Client: The target is an HTH arsR-type domain-containing protein from Bacillaceae.

Target sequence: MSWVMKTDHRMRCICEEGKQQLPAVHNEQSLLELAEMFKALGDSTRLEILSLLLIEDLCKCEIVTALSLPNSTVSHHIKIMEKGGVIKGRREGKYTIYRLCEERLESIISFLRKQ

Starting minibinder: SEDERQLRRRMRRLRLLARLLRELAKFKLNPDQRKVFKGLGPLFMRLASVIYKEAKRIGDKEAAKEVKKAAKDMAKFMKEQAKK

The predicted pose of the binder on its target:
Amino acid sequence: MSWVMKTDHRMRCICEEGKQQLPAVHNEQSLLELAEMFKALGDSTRLEILSLLLIEDLCKCEIVTALSLPNSTVSHHIKIMEKGGVIKGRREGKYTIYRLCEERLESIISFLRKQ
Amino acid sequence: SEDERQLRRRMRRLRLLARLLRELAKFKLNPDQRKVFKGLGPLFMRLASVIYKEAKRIGDKEAAKEVKKAAKDMAKFMKEQAKK
Repeated sequence: MSWVMKTDHRMRCICEEGKQQLPAVHNEQSLLELAEMFKALGDSTRLEILSLLLIEDLCKCEIVTALSLPNSTVSHHIKIMEKGGVIKGRREGKYTIYRLCEERLESIISFLRKQ
Repeated sequence: SEDERQLRRRMRRLRLLARLLRELAKFKLNPDQRKVFKGLGPLFMRLASVIYKEAKRIGDKEAAKEVKKAAKDMAKFMKEQAKK
């Protein structure tokens, strides 16, 4: 009998099942992600940006206007928050709209509750 | 209405962050994990303050209570870690 390659869907299922069977390995990755998220929020300006995004999804120009900061300063902070997984951008026409990354937060909460 | 949907979205996000802090405050860290999270207590408290202020502003008493309890639990955790 010859080997048959798994489909992409089946490979994702195997990966999900494997993570469930080895929670200690997944735990360390999730804790690292949580630590990176908190480090991204370790700045007063980024906490202000978070406060705005709790209210509404915003493009960069709206954040610049709300905080009265230079464009490059806001771009710098947005990049840090994106890298930390706190926020996520989506393209809408010529604008990039930023939002709180709720799916990352839900994943981390799930991980913490299983412990 | 659209206003109600916007308010519910704001409350969902706020409650999500409050829940994150609540679960983290309850989470038992082993010695190696404590080293990674050393110094994050002040960041936790600053984030809790942001969430509390916003919950009070929009009148979300449940989120305000949740984050206040998380901050109290984290303060207890930080005190216990300092003894070790």

Consultant: All structures and binding changes here are computed predictions, unconfirmed by measurement.

Client: What happens with R12K and F44W? Binder Arg12 forms a salt bridge with target Glu102, and binder Phe44 rests against target Phe38.

Consultant: The pair is predicted to be deleterious. Lys12 and Trp44 keep those partners, so direct contacts explain little, though binder Leu17 and Leu20 each lose a hydrophobic contact.

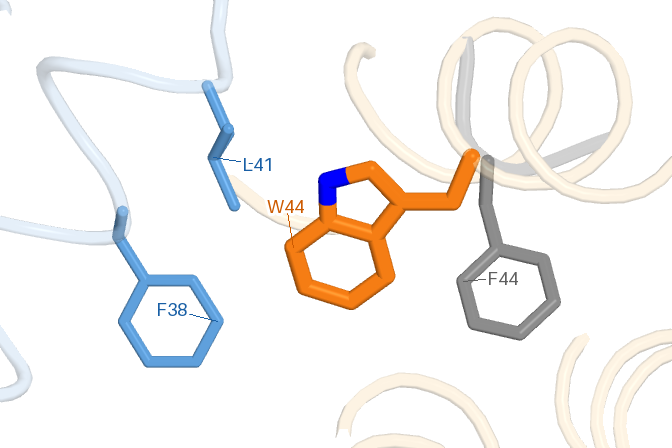
F44W near target Phe38 and Leu41, with the old binder overlaid on the new pose, the old side chain gray, the new orange and target residues blue. Each close-up shows one of several predicted models, with close polar atoms joined by dashes; the discussion ignores those that don't recur across predictions.

Client: And R12L with F27I? The binder's loop residue Phe27 lies against target Leu31, Phe111, Leu112 and Gln115.

Consultant: Computed binding goes down. Leu12 cannot form the salt bridge, and Ile27 only grazes target Leu112, probably lacking the ring's reach. Either loss could be responsible.

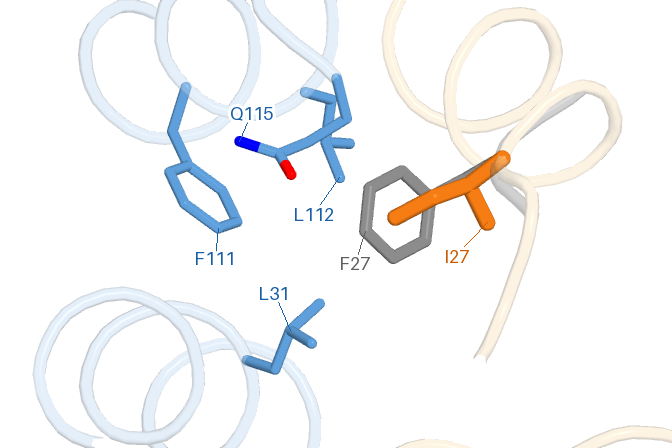
F27I beside target Leu31, Phe111, Leu112 and Gln115.

Client: Take R13N with E23Q. Binder Arg13 bridges to target Asp57 and Glu102, hydrogen-bonds to the Leu53 backbone and touches Leu100. Binder Glu23 meets target Leu112 and Arg113.

Consultant: This candidate is predicted to bind worse. Gln23 keeps both neighbours, but Asn13 retains only target Leu100. A short, uncharged amide probably cannot sustain arginine's polar network.

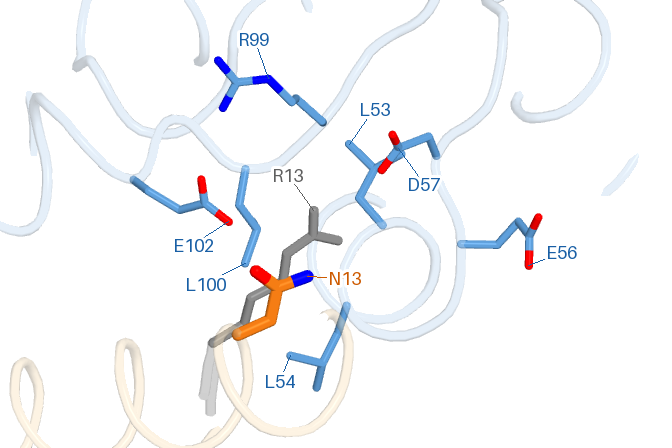
R13N near target Leu53, Asp57, Leu100 and Glu102.

Client: What about R9E and L16Y? Binder Arg9 has no steady partner, while Leu16 nestles among target Glu102, Leu105, Glu106 and Ile109.

Consultant: Computed binding falls sharply. Glu9 stays unengaged. Tyr16 hydrogen-bonds to the backbone of target Glu102 and Glu106, but loses Ile109, and the pose shifts. The ring may fit poorly where leucine sits snugly.

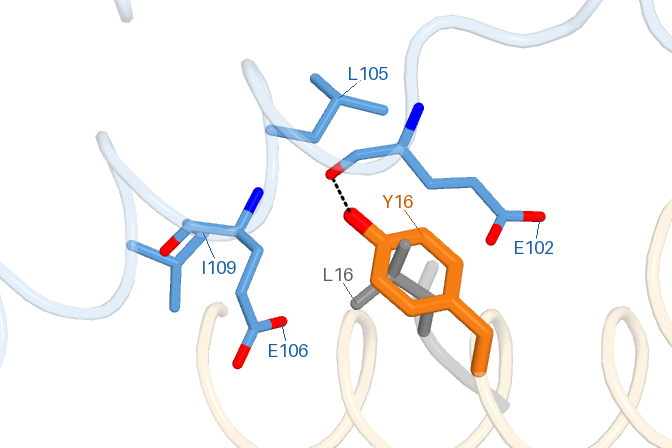
L16Y among target Glu102, Leu105, Glu106 and Ile109.

Client: Suppose R13N comes with F27M, changing that same arginine and loop ring?

Consultant: The prediction is deleterious. Asn13 again keeps only target Leu100. Met27 reaches target Phe38 and Leu112 but gives up Leu31, Phe111 and Gln115, so both replacements plausibly cost something.

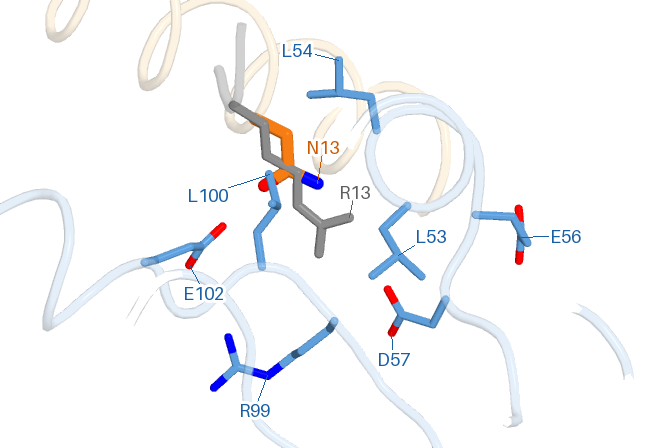
R13N near target Leu53, Asp57 and Glu102.

Client: How do L17M and E23D fare? Binder Leu17 touches target Leu54, Leu100 and Leu105, and Glu23 lies by target Leu112 and Arg113.

Consultant: They are predicted to be neutral, so the parent stays. Met17 loses target Leu54, while Asp23 forms a salt bridge with target Arg113. These changes may offset each other, or both may be minor.

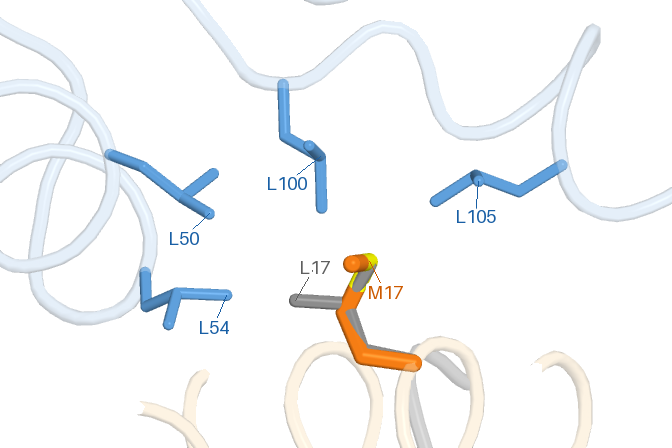
L17M among target Leu54, Leu100 and Leu105.

Client: Consider V36T and L43I, in the binder's second helix. Val36 brushes target Ala35, and Leu43 sits against target Phe38 and Gly42.

Consultant: This pair is predicted to be beneficial and becomes the parent. Thr36 only skims target Leu32 and Ala35, while Ile43 adds target Leu41 to leucine's contacts. Branching near the backbone may suit this hydrophobic surface, though neither replacement is assessed alone.

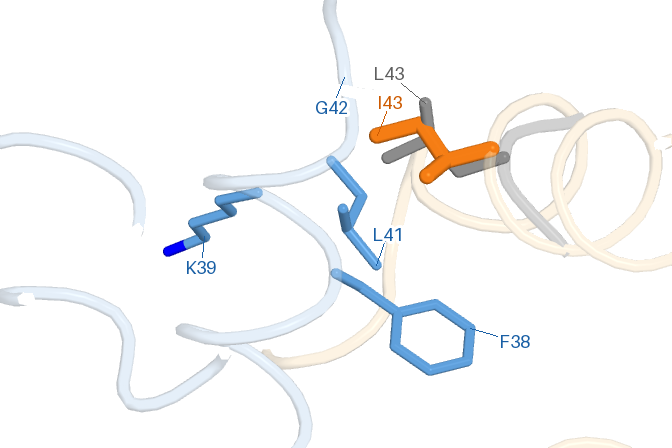
L43I against target Phe38, Leu41 and Gly42.

Client: What of L17F and F44Y? Binder Leu17 still meets its three target leucines, and Phe44 meets target Phe38.

Consultant: Computed binding is about unchanged. Phe17 trades target Leu100 for Leu50, and Tyr44 stays on target Phe38. The leucine patch seems to accept different hydrophobic shapes.

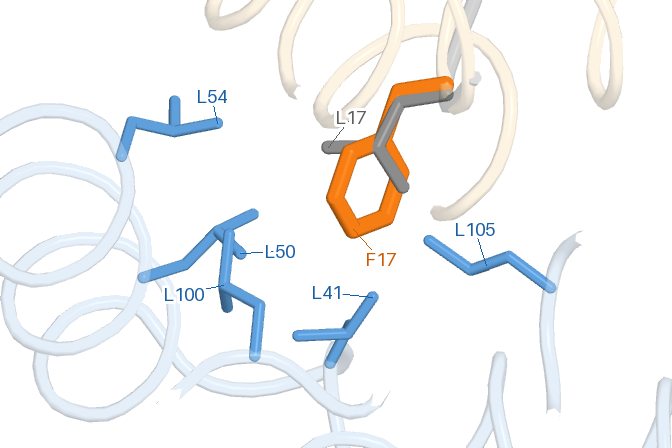
L17F among target Leu50, Leu54, Leu100 and Leu105.

Client: And R9L with F44W? In this parent, binder Arg9 forms a salt bridge with target Glu56, and Phe44 still touches target Phe38.

Consultant: The candidate is predicted to bind far worse. Leu9 loses the bridge and scarcely reaches target Glu102. Trp44 keeps target Phe38, but binder Leu17 again loses target Leu105. Tryptophan's bulk may disturb nearby packing, although the lost charge could also matter.

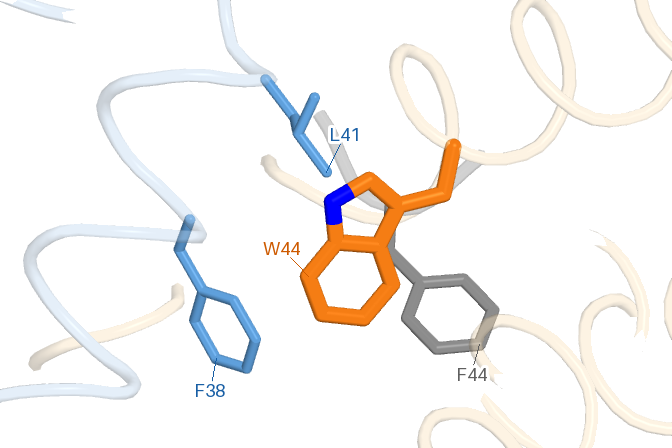
F44W near target Phe38 and Leu41.

Client: How about R12K with L47F? Binder Arg12 pairs with target Glu102, and binder Leu47 touches target Leu41.

Consultant: Computed binding drops. Lys12 keeps the bridge and Phe47 adds target Leu50, so their contacts leave the decline unexplained. Both R12K candidates fare worse, hinting that charge alone may not substitute for arginine.

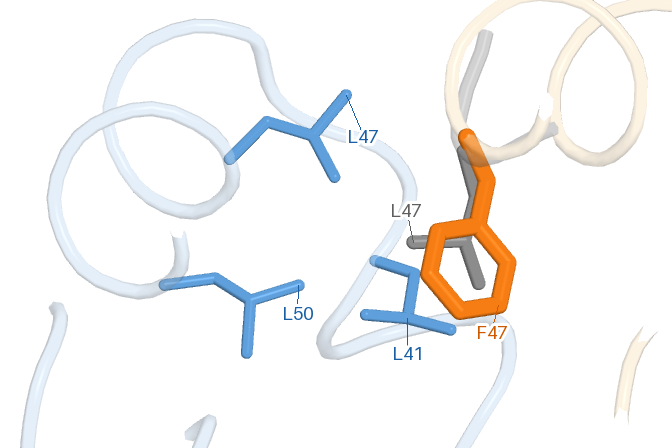
L47F beside target Leu41 and Leu50.

Client: What do E23D and I43V do? Binder Glu23 now bridges to target Arg113 and touches Leu112, while Ile43 covers target Phe38, Leu41 and Gly42.

Consultant: The predicted effect is neutral. Both shorter side chains keep all those partners, suggesting that the extra carbon matters little at either position.

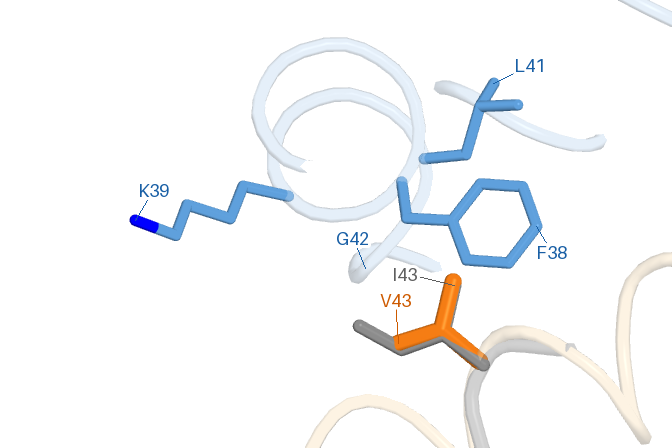
I43V against target Phe38, Leu41 and Gly42.

Client: Take T36W and L40H. Binder Thr36 skims target Leu32 and Ala35, and Leu40 rests on target Ala35 and Phe38.

Consultant: Together they are predicted to be deleterious. Trp36 settles on target Ala35, while His40 keeps only Phe38. A polar ring may suit this hydrophobic face poorly, or tryptophan may crowd it.

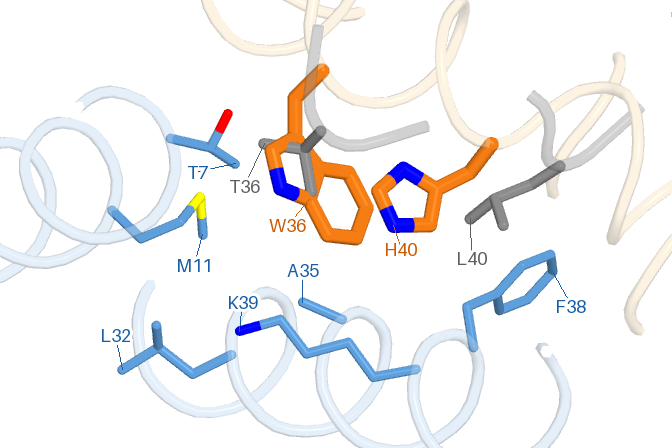
T36W and L40H near target Leu32, Ala35 and Phe38.

Client: What about R13L and E23W? Binder Arg13 and Glu23 hold salt bridges to target Asp57, Glu102 and Arg113 between them.

Consultant: Computed binding goes down, and the pose shifts. Leu13 touches target Leu54 and Glu102 without polar bonds, and Trp23 moves to target Leu34 and Ile108. Binder Arg9 picks up target Asp57, but that and the new packing apparently cannot repay the lost bridges.

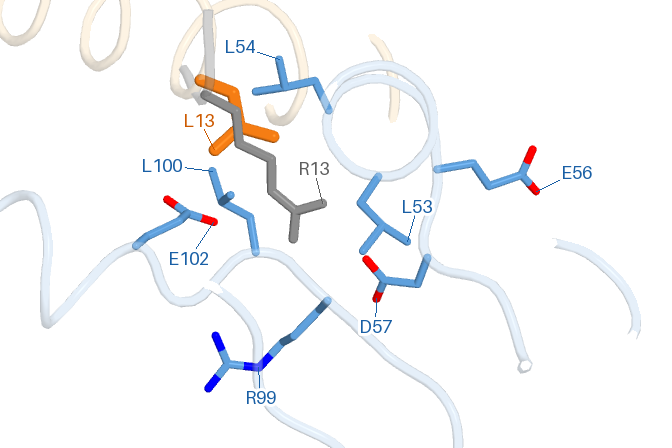
R13L near target Leu54, Asp57 and Glu102.

Client: And L29A with R46I? Binder Leu29 has no steady partner, and Arg46 lightly touches target Gly42, Asp43, Ser44 and Leu47.

Consultant: This one is predicted to bind worse. Ala29 makes no steady contact, and Ile46 just grazes target Leu47. Such faint contacts explain little, though trimming the loop might account for binder Phe27 losing target Phe111.

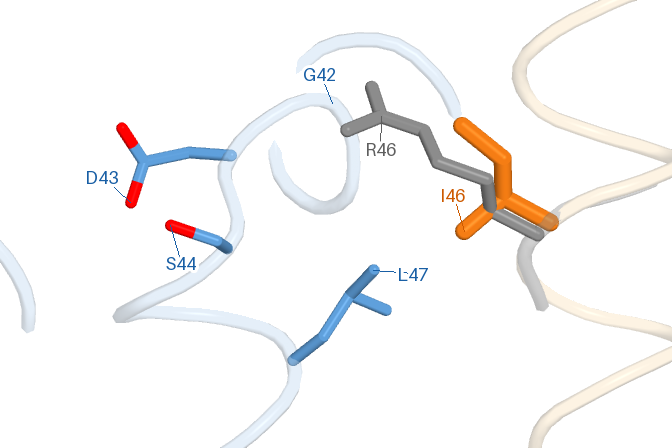
R46I near target Gly42, Asp43, Ser44 and Leu47.

Client: Consider R19T and E23Q. Binder Arg19 touches target Ile109 and sits near the like-charged Arg113, with which binder Glu23 pairs.

Consultant: Computed binding barely moves. Thr19 keeps target Ile109, and Gln23 keeps its packing without the bridge. Removing a repulsion may balance removing an attraction. Glutamine's tolerance here also points toward R13N as the problem in their earlier pairing.

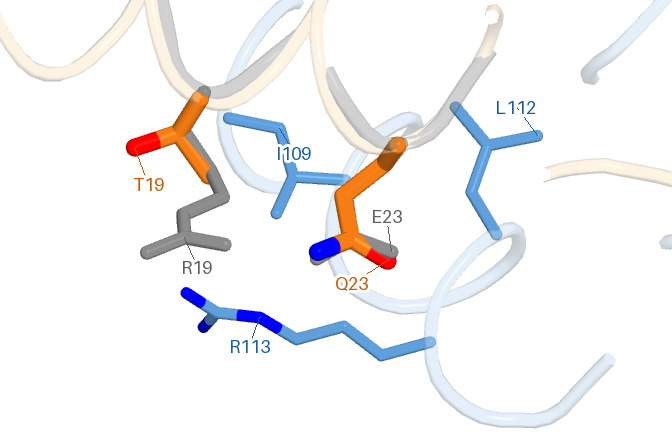
R19T and E23Q near target Ile109, Leu112 and Arg113.

Client: How do L20W and L21V fare? Binder Leu20 meets target Leu34, Ile108 and Ile109, and Leu21 meets target Phe38.

Consultant: They are predicted to be deleterious. Trp20 adds target Met37, Phe38 and Leu105, while Val21 loses steady contact. Touching more need not mean fitting better: tryptophan may crowd the site, or valine may leave a gap.

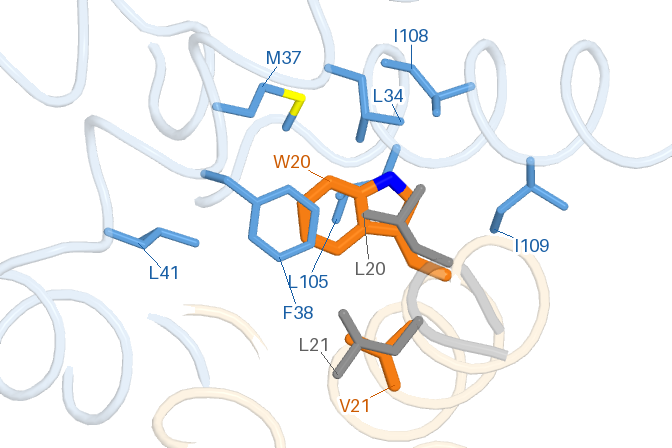
L20W and L21V near target Leu34, Met37, Phe38 and Ile109.

Client: What happens with R10I and A71G? Binder Arg10 lies on target Ile55, and Ala71, in the third helix, has no steady target contact.

Consultant: Computed binding goes up, and this becomes the parent. Ile10 keeps target Ile55, and Gly71 stays unengaged. The pose shifts: binder Arg13 gains a hydrogen bond to the target's Leu54 backbone, and Leu16 regains target Leu105 and Ile109, although Arg9 loses its bridge. Pairing two hydrophobic side chains may help, but an indirect effect of glycine remains possible.

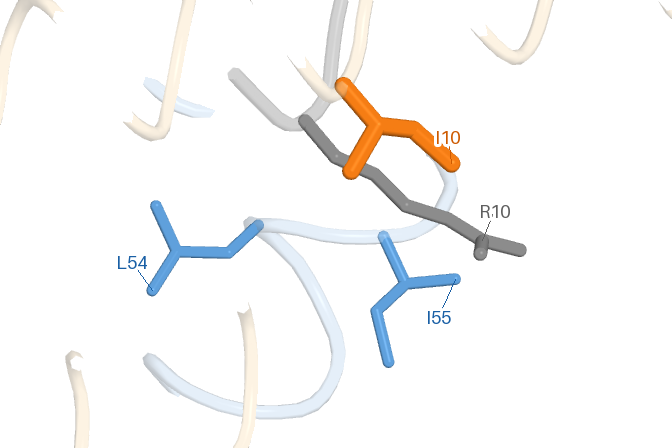
R10I beside target Leu54 and Ile55.

Client: And L16E with F27Y? Binder Leu16 sits among target Glu102, Leu105, Glu106 and Ile109, while Phe27 touches target Leu34, Leu112 and Gln115.

Consultant: The pair is predicted to be strongly deleterious. Glu16 packs only against target Ile109 and brings negative charge near Glu106, probably causing repulsion. Tyr27 keeps only target Leu112, so it may share the cost.

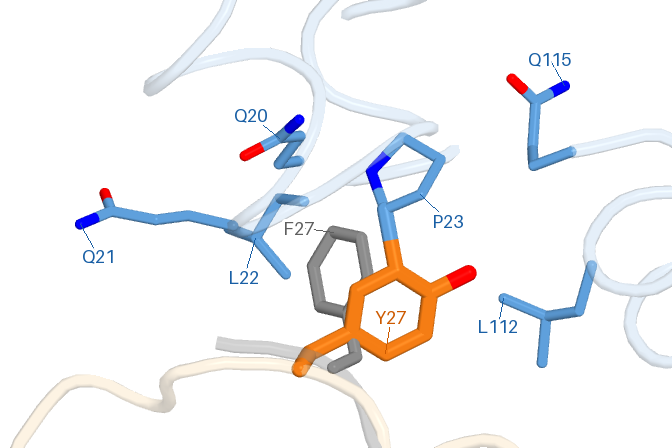
F27Y near target Leu112 and Gln115, with the old binder overlaid on the new pose.

Client: Which design comes out best overall?

Consultant: The parent carrying V36T, L43I, R10I and A71G. It is predicted to bind far better than the start, with a confidently modelled interface.

Final sequence: SEDERQLRRIMRRLRLLARLLRELAKFKLNPDQRKTFKGLGPIFMRLASVIYKEAKRIGDKEAAKEVKKAGKDMAKFMKEQAKK

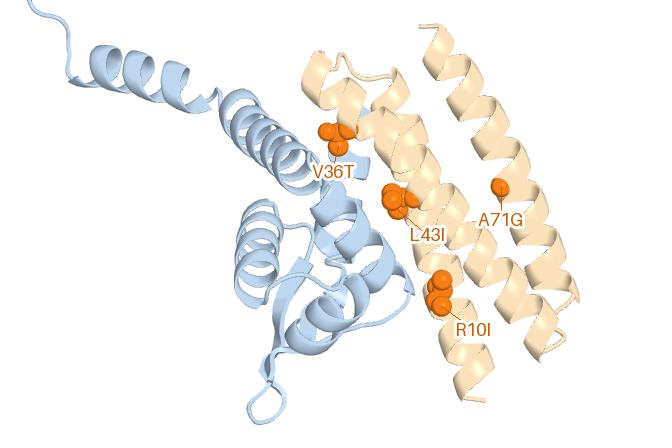
The final complex, with the target pale blue, the binder pale orange and side chains that differ from the start as orange spheres.

Client: So what does this target want from a binder?

Consultant: The predictions favor hydrophobic packing bordered by arginines, though paired replacements make single-position lessons tentative. Binder Arg12 and Arg13 serve target Glu102 and Asp57, with Arg13 also bonding to the target backbone. Leu16 fits against target Leu105 and Ile109, Leu20 and Leu24 cover target Met37, and Phe27 reaches target Leu112. Every candidate altering binder position 12, 13, 16, 20 or 27 is predicted to bind worse.

The favored design also has isoleucine at binder position 10, against target Ile55, and a branched hydrophobic residue at 43, which ends up by target Leu47. There is more freedom at binder position 17, which accepts methionine or phenylalanine, and at 23, which accepts aspartate or glutamine. The predictions argue against an acid or tyrosine at 16, against stripping the charge from 13, and against adding tryptophan to the interface, which accompanies lower computed binding wherever it appears.